# Changing an antibody against EsiB, one residue at a time

The surface that this antibody covered was mostly helical, a patch of aromatic side chains with polar and charged residues around it. It belonged to EsiB, the secretory immunoglobulin A-binding protein from Acidithiobacillus thiooxidans. Every structure and outcome here came from a prediction model's assessment of the interface, and nothing was measured at the bench.

The target sequence, possibly a single domain of the protein, was: MNKLVKWAHAGDPAAENALGVHYFYGRGIPKNQQKADIWFRKSAESGNANGAFHLAFAYNFGEGVPTNTHKAVYWWQQSAKDRKK

The antibody's variable domains began as: VH: EVQLQESGPSLVKPSQTLSLTCSVTGDSVSSGMWSWIRKFPGNKLEYMGYIKFYDSTYYHPSLKSRISITRDTSKNQYYLQLNSVTTEDTATYYCASGFLEVWGAGTTVTVSS VL: DIVLTQSPATLSVTPGDSVSLSCRASQSIRDFLHWYQQKSHESPRLLIKYRSIRESGIPSRFSGSGSGTDFTLSINSVETEDFGMYFCQQNRKRTFTFGGGTKLEIK

Structure prediction before any mutation:
Amino acid sequence: MNKLVKWAHAGDPAAENALGVHYFYGRGIPKNQQKADIWFRKSAESGNANGAFHLAFAYNFGEGVPTNTHKAVYWWQQSAKDRKK
Amino acid sequence: EVQLQESGPSLVKPSQTLSLTCSVTGDSVSSGMWSWIRKFPGNKLEYMGYIKFYDSTYYHPSLKSRISITRDTSKNQYYLQLNSVTTEDTATYYCASGFLEVWGAGTTVTVSS
Amino acid sequence: DIVLTQSPATLSVTPGDSVSLSCRASQSIRDFLHWYQQKSHESPRLLIKYRSIRESGIPSRFSGSGSGTDFTLSINSVETEDFGMYFCQQNRKRTFTFGGGTKLEIK
């Protein structure tokens, strides 16, 4: 947990995504979907496809944020960019 | 790019357990979302469920009592287990990633005595 | 479950024709409707997501429209590679559901 938080605040995209997941499920910290989405957004803006996917999922189903089709689409498209197809 | 490939038996006897493997390349099964879908004779598609990070699962309510989706991150595979099958479980089974943007080729399973 | 009803079941056309495929939902799914193509012995291929957004690499002759409960996939000037099955799918709810499909075949 301490190393994860340190790497996430240093801007590591995988650590930012992992911290978002910990907030999403309340693993080792109290569950907080709004904070999860903040960290997923940081990860996604750093180019992490999994962070973008989690944000798309959140906007699609209204988890931690209100349902928003435009944002779900945007982040789904960002999550697909790195799949090189 | 993400590629998925299903494998497992093509014939299973009634009352047995159907076990299928999805082998994934181009992404890690340790993150994201990984699904199973089946297509019955007559082209009806049924979403069976998914596994997400930290082994969080969702199952179709009609299958909840007999379905299990698991993964092995060291092999980069995830699995479908369907207990107590009947001839009505005869279908082509697909694995798929994410919001179903990439699918495997499918594997046909016949349940017959 | 949200039921998706596709029509027609079969659509027979000559290459060059323009066609429309219908998908109707049993309740409003807003824009949460996606279109797939599946040719014989191939994986399903995502064409259109969220009603009208083409997936990368999909030709511009494919387009989606509609909203709420009524959705249309349009193919302008069908090409020989377009023949096959077309399915709609919704992700408004976690129990994703699919339409019964429309077979696009050569006349």
């Amino acid at each position: 947990m301490n190393k994860l938080v340190k790497w996430a605040h240093a801007g590591d995209p995988a650590a930012e995504n992992a911290l978002g997941v910990h907030y999403f499920y309340g693993r080792g910290i109290p569950k907080n979907q709004q904070k999860a989405d903040i960290w997923f957004r940081k990860s996604a803006e750093s180019g992490n496809a999994n962070g973008a996917f989690h944000l798309a999922f959140a906007y699609n189903f209204g988890e931690g944020v209100p349902t928003n089709t435009h944002k779900a689409v945007y982040w789904w498209q960002q999550s697909a960019k790195d799949r090189k197809k | 790019e993400v590629q998925l490939q299903e494998s497992g038996p093509s014939l299973v006897k009634p009352s047995q357990t159907l076990s299928l493997t999805c082998s994934v390349t181009g992404d890690s099964v340790s993150s994201g979302m990984w699904s199973w879908i089946r297509k019955f004779p007559g082209n009806k598609l049924e979403y069976m469920g998914y596994i997400k990070f930290y082994d969080s699962t969702y199952y179709h309510p009609s299958l909840k009592s007999r379905i299990s989706i698991t993964r092995d991150t060291s092999k980069n595979q995830y699995y479908l287990q369907l207990n107590s099958v009947t001839t009505e479980d005869t279908a082509t089974y697909y694995c798929a990633s994410g919001f179903l943007e990439v699918w495997g080729a499918g594997t046909t399973v016949t349940v017959s005595s | 479950d949200i039921v998706l009803t596709q029509s027609p079941a079969t659509l027979s056309v000559t290459p060059g024709d323009s066609v429309s495929l219908s998908c109707r939902a049993s309740q409003s799914i807003r824009d949460f409707l996606h279109w797939y193509q599946q040719k014989s012995h191939e994986s399903p291929r995502l064409l259109i997501k969220y009603r009208s957004i083409r997936e990368s690499g999909i030709p511009s002759r494919f387009s989606g429209s509609g909203s709420g409960t009524d959705f249309t996939l349009s193919i302008n000037s069908v090409e020989t590679e377009d023949f096959g099955m077309y399915f709609c799918q919704q992700n408004r709810k976690r129990t994703f559901t699919f339409g019964g499909g429309t077979k696009l075949e050569i006349k």

Numbering runs sequentially along each chain and follows no antibody scheme. At the start, heavy-chain Phe99 lay against target Phe53, Ala56, Phe57, Asn60 and Trp76. The light chain reached target Phe61, Glu63, Thr67 and Thr69, while heavy-chain Asp27 and Glu101 paired with target Arg83. Each round made one change to the working design, the best so far, and was compared with it.

## Light-chain lysine 93 to phenylalanine

We began with lysine 93 to phenylalanine, in the third light-chain loop, and the modelled interface held level. The lysine had only grazed target Phe61, and the new ring did the same. Aromatic rings can pack well together, but this position seemed too peripheral for that. The lysine stayed.

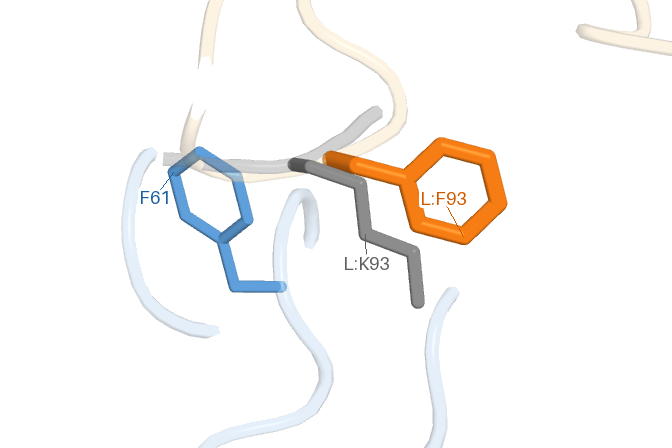
Light-chain lysine 93 to phenylalanine beside target Phe61, with the old side chain gray, the new one orange and target residues blue. Each close-up shows one of several predicted models, with close polar atoms joined by dashes; a bond that most other predictions lack is treated as absent in the text.

## Light-chain asparagine 91 to leucine

In the same loop, asparagine 91 to leucine was computed to be neutral. Asparagine had hydrogen-bonded to target Asn60 through both backbone and side chain, whereas leucine kept only the backbone bond. Other contacts shifted, including a new bond from light-chain Arg30 to target Thr67, which may have offset the loss. The change was set aside.

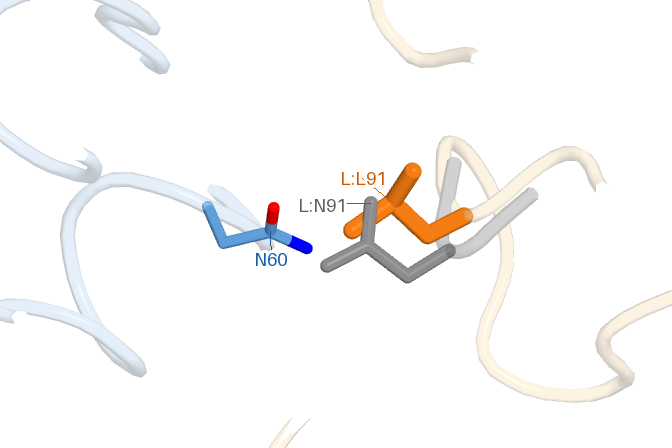
Light-chain asparagine 91 to leucine, shown with target Asn60.

## Heavy-chain glutamate 101 to asparagine

Changing glutamate 101 to asparagine, in the third heavy-chain loop, left the modelled interface about as good as before. Both residues packed on target Trp76, but the uncharged amide gave up the salt bridge to target Arg83. That bridge appeared dispensable, perhaps because heavy-chain Asp27 also paired with the arginine. Glutamate remained.

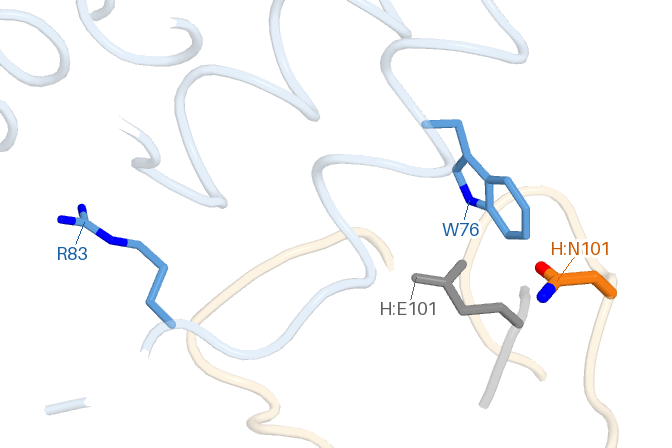
Heavy-chain glutamate 101 to asparagine, with target Trp76 and Arg83.

## Light-chain arginine 94 to lysine

With arginine 94 to lysine, in the third light-chain loop, the modelled interface improved. Both side chains packed on target Phe57 and Phe61 and formed a salt bridge with target Glu63, so the contacts did not explain the gain. Possibly the slimmer lysine fitted more easily beside the rings while still delivering a positive charge. Lys94 entered the working design.

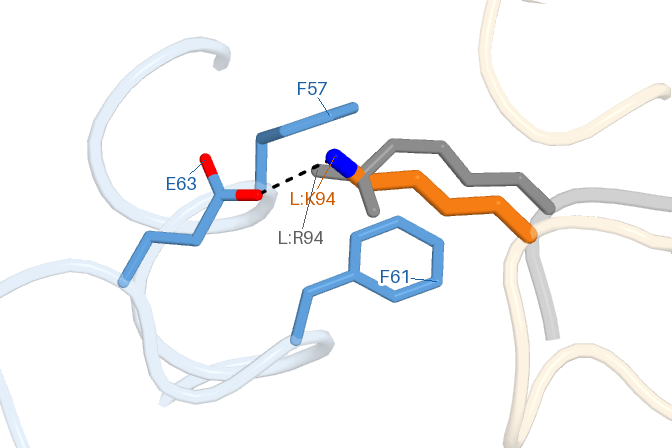
Light-chain arginine 94 to lysine among target Phe57, Phe61 and Glu63.

## Heavy-chain serine 31 to arginine

Serine 31 to arginine, in the first heavy-chain loop, made no clear computed difference. Serine had rested on target Asn50. Arginine added packing on target Ala49 and a salt bridge to target Asp82, but the second heavy-chain loop lost contacts with target Tyr25 and Arg27. Gains and losses may have cancelled, and serine was retained.

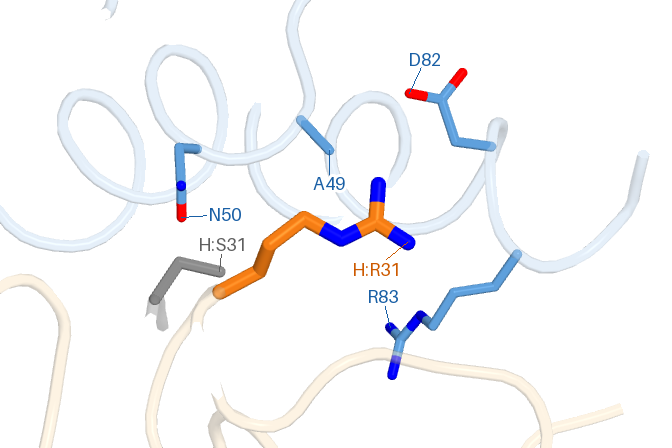
Heavy-chain serine 31 to arginine, with target Ala49, Asn50, Asp82 and Arg83.

## Light-chain phenylalanine 32 to glycine

The modelled interface was little affected by phenylalanine 32 to glycine, in the first light-chain loop. The ring had covered target Asn60, Thr67 and Thr69, while glycine made no lasting contact. Covering these polar residues with a hydrophobic ring apparently contributed little. With nothing gained, phenylalanine stayed.

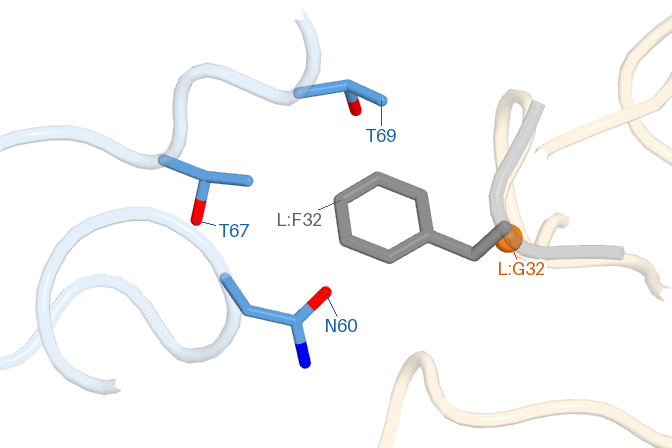
Light-chain phenylalanine 32 to glycine, near target Asn60, Thr67 and Thr69.

## Light-chain phenylalanine 32 to tyrosine

At the same position, phenylalanine 32 to tyrosine was also computed to be neutral. Tyrosine kept the packing on target Asn60 and Thr69, lost that on Thr67, and hydrogen-bonded to the Asn60 backbone. A hydroxyl suits polar surroundings, but at an edge it competes with water, which may have limited its value. It was not adopted.

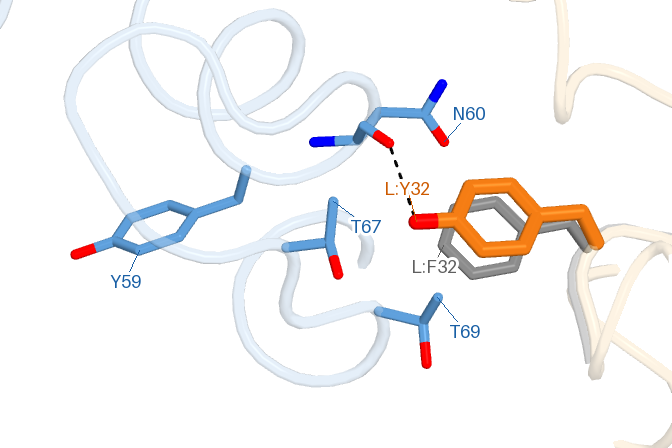
Light-chain phenylalanine 32 to tyrosine, with target Tyr59, Asn60, Thr67 and Thr69.

## Light-chain arginine 92 to lysine

Arginine 92 to lysine, in the third light-chain loop, left the prediction essentially unchanged. Arginine had brushed target Phe61 and Thr67, and lysine brushed only Phe61. Unlike position 94, this one had no firm packing or salt bridge to refine. The working design kept its arginine.

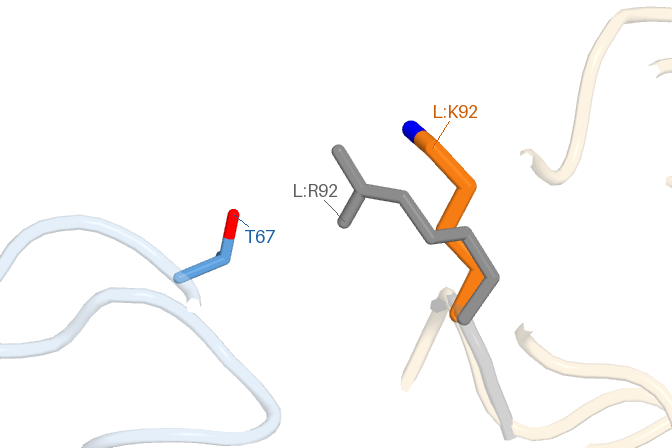
Light-chain arginine 92 to lysine beside target Thr67.

## Heavy-chain phenylalanine 99 to tyrosine

When phenylalanine 99 became tyrosine, in the third heavy-chain loop, the modelled interface deteriorated. Tyrosine still packed on target Phe53 and Trp76 and gained a hydrogen bond to the backbone of target Phe57. However, the original packing on target Ala56, Phe57 and Asn60 disappeared, as did some heavy-chain contacts with target Asn50 and Arg83.

The likely reason was that accommodating a hydroxyl in this snug, largely hydrophobic site displaced the ring. Phenylalanine was kept.

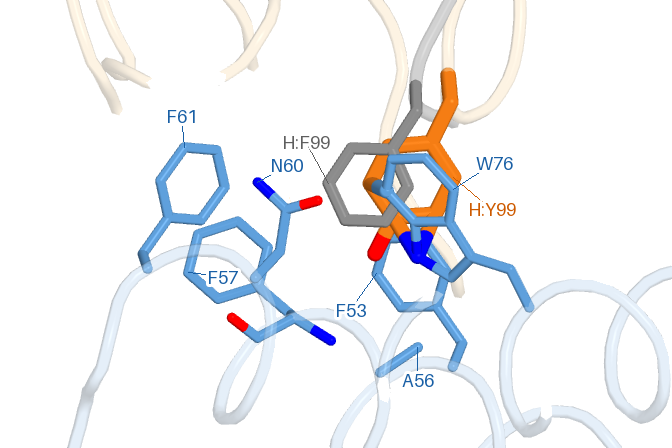
Heavy-chain phenylalanine 99 to tyrosine among target Phe53, Ala56, Phe57, Asn60, Phe61 and Trp76.

## Heavy-chain glycine 98 to glutamate

Next door, glycine 98 to glutamate was computed to be neither favorable nor unfavorable. Glycine had scarcely reached target Phe53, whereas glutamate packed on it and formed a salt bridge with target Arg83. Heavy-chain Glu101 lost its own bridge to that arginine, so one acid seemed merely to replace another. Glycine remained.

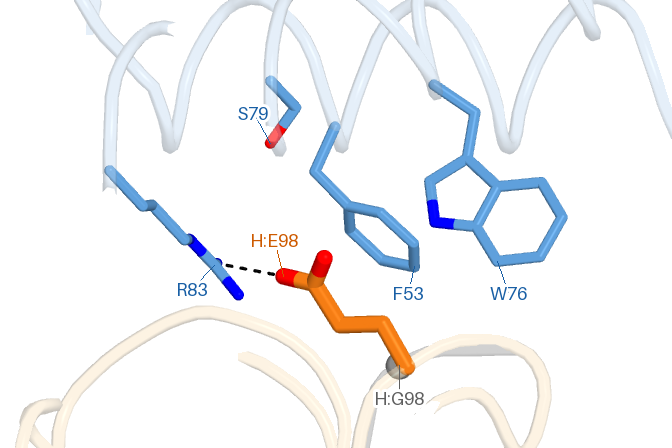
Heavy-chain glycine 98 to glutamate, with target Phe53, Trp76, Ser79 and Arg83.

## Heavy-chain tyrosine 50 to leucine

Tyrosine 50 to leucine, in the second heavy-chain loop, was computed to be unfavorable. Tyrosine had packed on target Phe57, but leucine found no stable contact, and heavy-chain Ser31 also came away from target Asn50. Leucine was hydrophobic, yet probably lacked the reach and flat face needed to meet the target ring. The change was dropped.

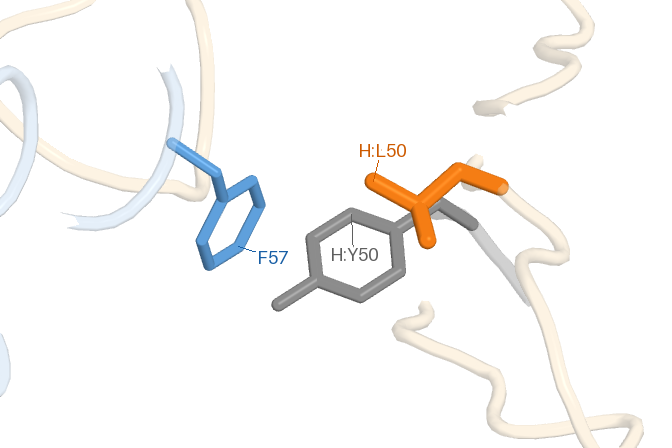
Heavy-chain tyrosine 50 to leucine beside target Phe57.

## Light-chain arginine 30 to glutamine

After arginine 30 to glutamine, in the first light-chain loop, the modelled interface stood about where it had. Arginine had only skimmed target Thr67 and Thr69, and glutamine made no persistent contact. Neither the length nor the charge seemed important at this fringe, and arginine stayed.

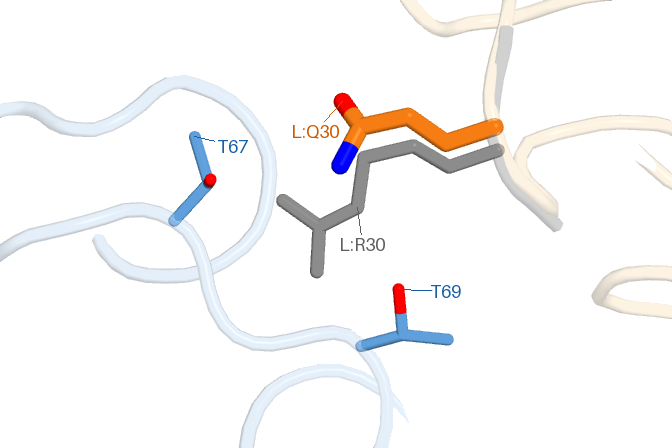
Light-chain arginine 30 to glutamine, near target Thr67 and Thr69.

## Light-chain aspartate 31 to glutamate

Its neighbor's change, aspartate 31 to glutamate, likewise came out even in the computation. Aspartate had packed against target Thr69 and hydrogen-bonded to it, while the longer glutamate made only glancing contact. The shorter acid appeared better placed, but its bond evidently counted for little. Aspartate was retained.

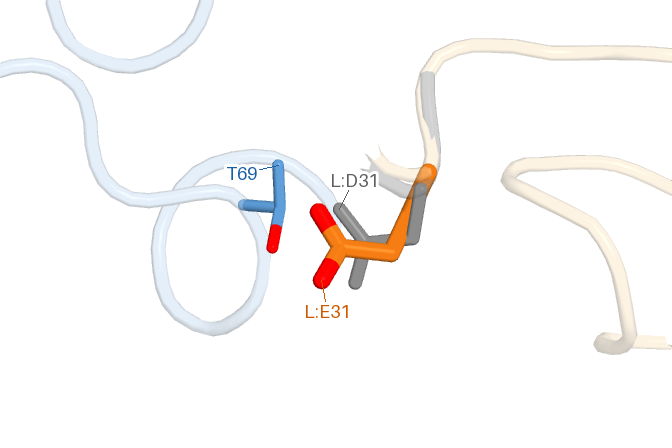
Light-chain aspartate 31 to glutamate, shown with target Thr69.

## Heavy-chain glycine 98 to proline

Back in the third heavy-chain loop, glycine 98 to proline had no appreciable computed effect. Proline lightly touched target Phe53, as glycine had, and also Trp76, while heavy-chain Glu101 lost its bridge to target Arg83. The loop seemed to tolerate a more rigid residue without gaining useful packing. Glycine again stayed.

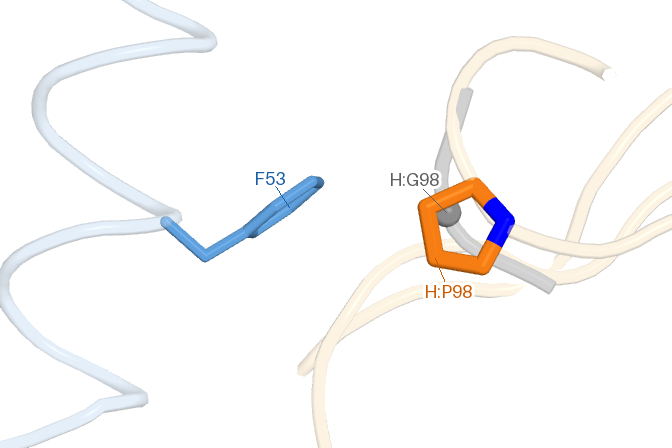
Heavy-chain glycine 98 to proline beside target Phe53.

## Heavy-chain tyrosine 50 to valine

The modelled interface deteriorated with tyrosine 50 to valine, in the second heavy-chain loop. Valine failed to keep the tyrosine's contact with target Phe57, and heavy-chain Lys52 lost its packing on that ring too. Contacts with target Asn50 and Tyr25 also fell away. Together with leucine, this suggested that a smaller aliphatic side chain could not stand in for the aromatic one, so tyrosine remained.

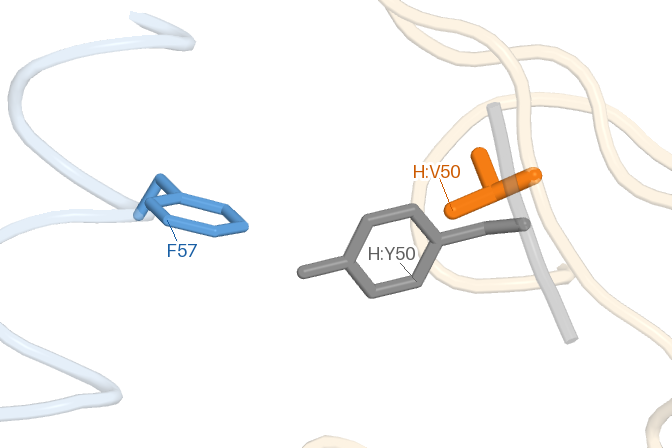
Heavy-chain tyrosine 50 to valine, shown with target Phe57.

## Light-chain phenylalanine 32 to lysine

Phenylalanine 32 to lysine, in the first light-chain loop, was computed to be neutral. Lysine still packed on target Asn60, but traded the ring's packing on target Thr67 and Thr69 for a hydrogen bond to Thr67. Glycine, tyrosine and lysine had now all performed much like phenylalanine, pointing to a permissive position. The working design was left alone.

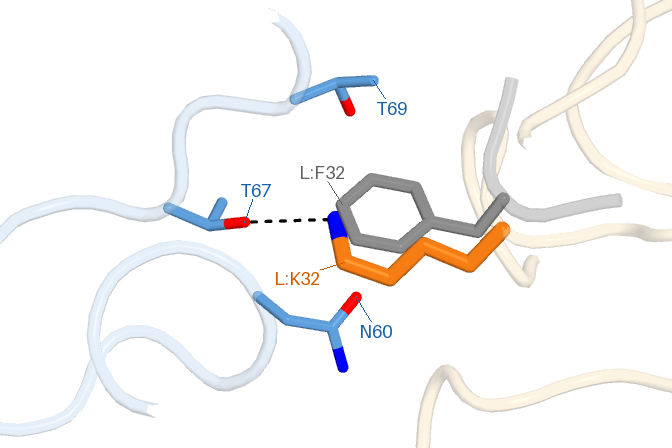
Light-chain phenylalanine 32 to lysine, with target Asn60, Thr67 and Thr69.

## Heavy-chain glycine 32 to glutamine

Glycine 32 to glutamine, in the first heavy-chain loop, was computed to be favorable. Glycine had made only faint contact with target Asn50 and Phe53. Glutamine packed on target Phe53, Ser79 and Arg83, and its side chain hydrogen-bonded to Arg83 and to the Ser79 backbone. Its own backbone bonded to target Asn50.

Elsewhere, heavy-chain Trp34 settled on target Arg83, Lys52 on target Phe53, and Glu1 formed a backbone bond with target Asp82. Glutamine probably filled an empty space between helices, with an amide suited to the polar groups lining it. The change was carried forward.

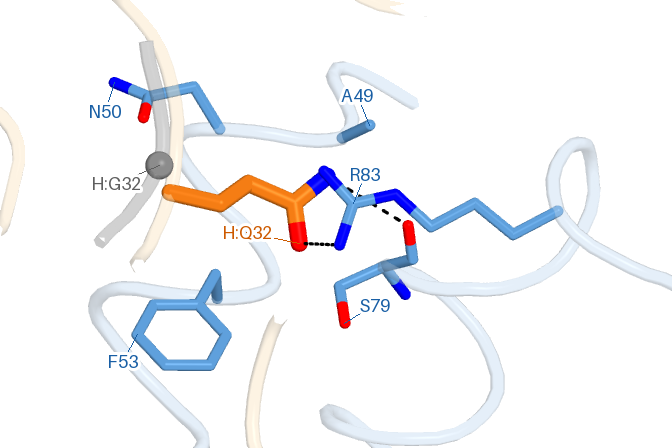
Heavy-chain glycine 32 to glutamine among target Ala49, Asn50, Phe53, Ser79 and Arg83.

## What this target wanted

The best design overall combined light-chain Lys94 with heavy-chain Gln32. Its modelled interface was far better than the starting one and was predicted with confidence.

Its sequences were: VH: EVQLQESGPSLVKPSQTLSLTCSVTGDSVSSQMWSWIRKFPGNKLEYMGYIKFYDSTYYHPSLKSRISITRDTSKNQYYLQLNSVTTEDTATYYCASGFLEVWGAGTTVTVSS VL: DIVLTQSPATLSVTPGDSVSLSCRASQSIRDFLHWYQQKSHESPRLLIKYRSIRESGIPSRFSGSGSGTDFTLSINSVETEDFGMYFCQQNRKKTFTFGGGTKLEIK

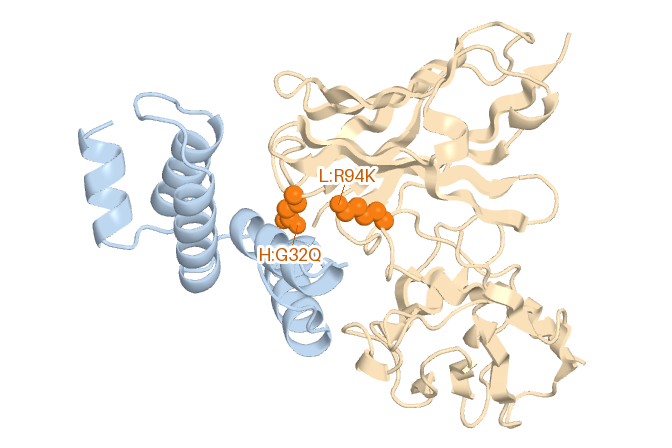
The whole final complex, with the target pale blue, the antibody pale orange and side chains that differ from the start as orange spheres.

At the center, the predictions favored phenylalanine at heavy-chain 99, among target Phe53, Phe57 and Trp76, and tyrosine at heavy-chain 50, against target Phe57. Beside that core, they favored glutamine at heavy-chain 32, reaching target Ser79 and Arg83, and lysine at light-chain 94, lying along target Phe57 and Phe61 and pairing with Glu63. Light-chain Tyr50 and heavy-chain Phe53 and Tyr54 also packed broadly, although their importance went untested.

The predictions argued against adding a hydroxyl at heavy-chain 99 or putting a smaller aliphatic residue at heavy-chain 50. They were largely indifferent to the changes tried at light-chain 30 to 32 and 91 to 93, and to adding or removing salt bridges at the rim. What they favored was a preserved aromatic core, flanked by side chains that both packed against the target and met its polar groups.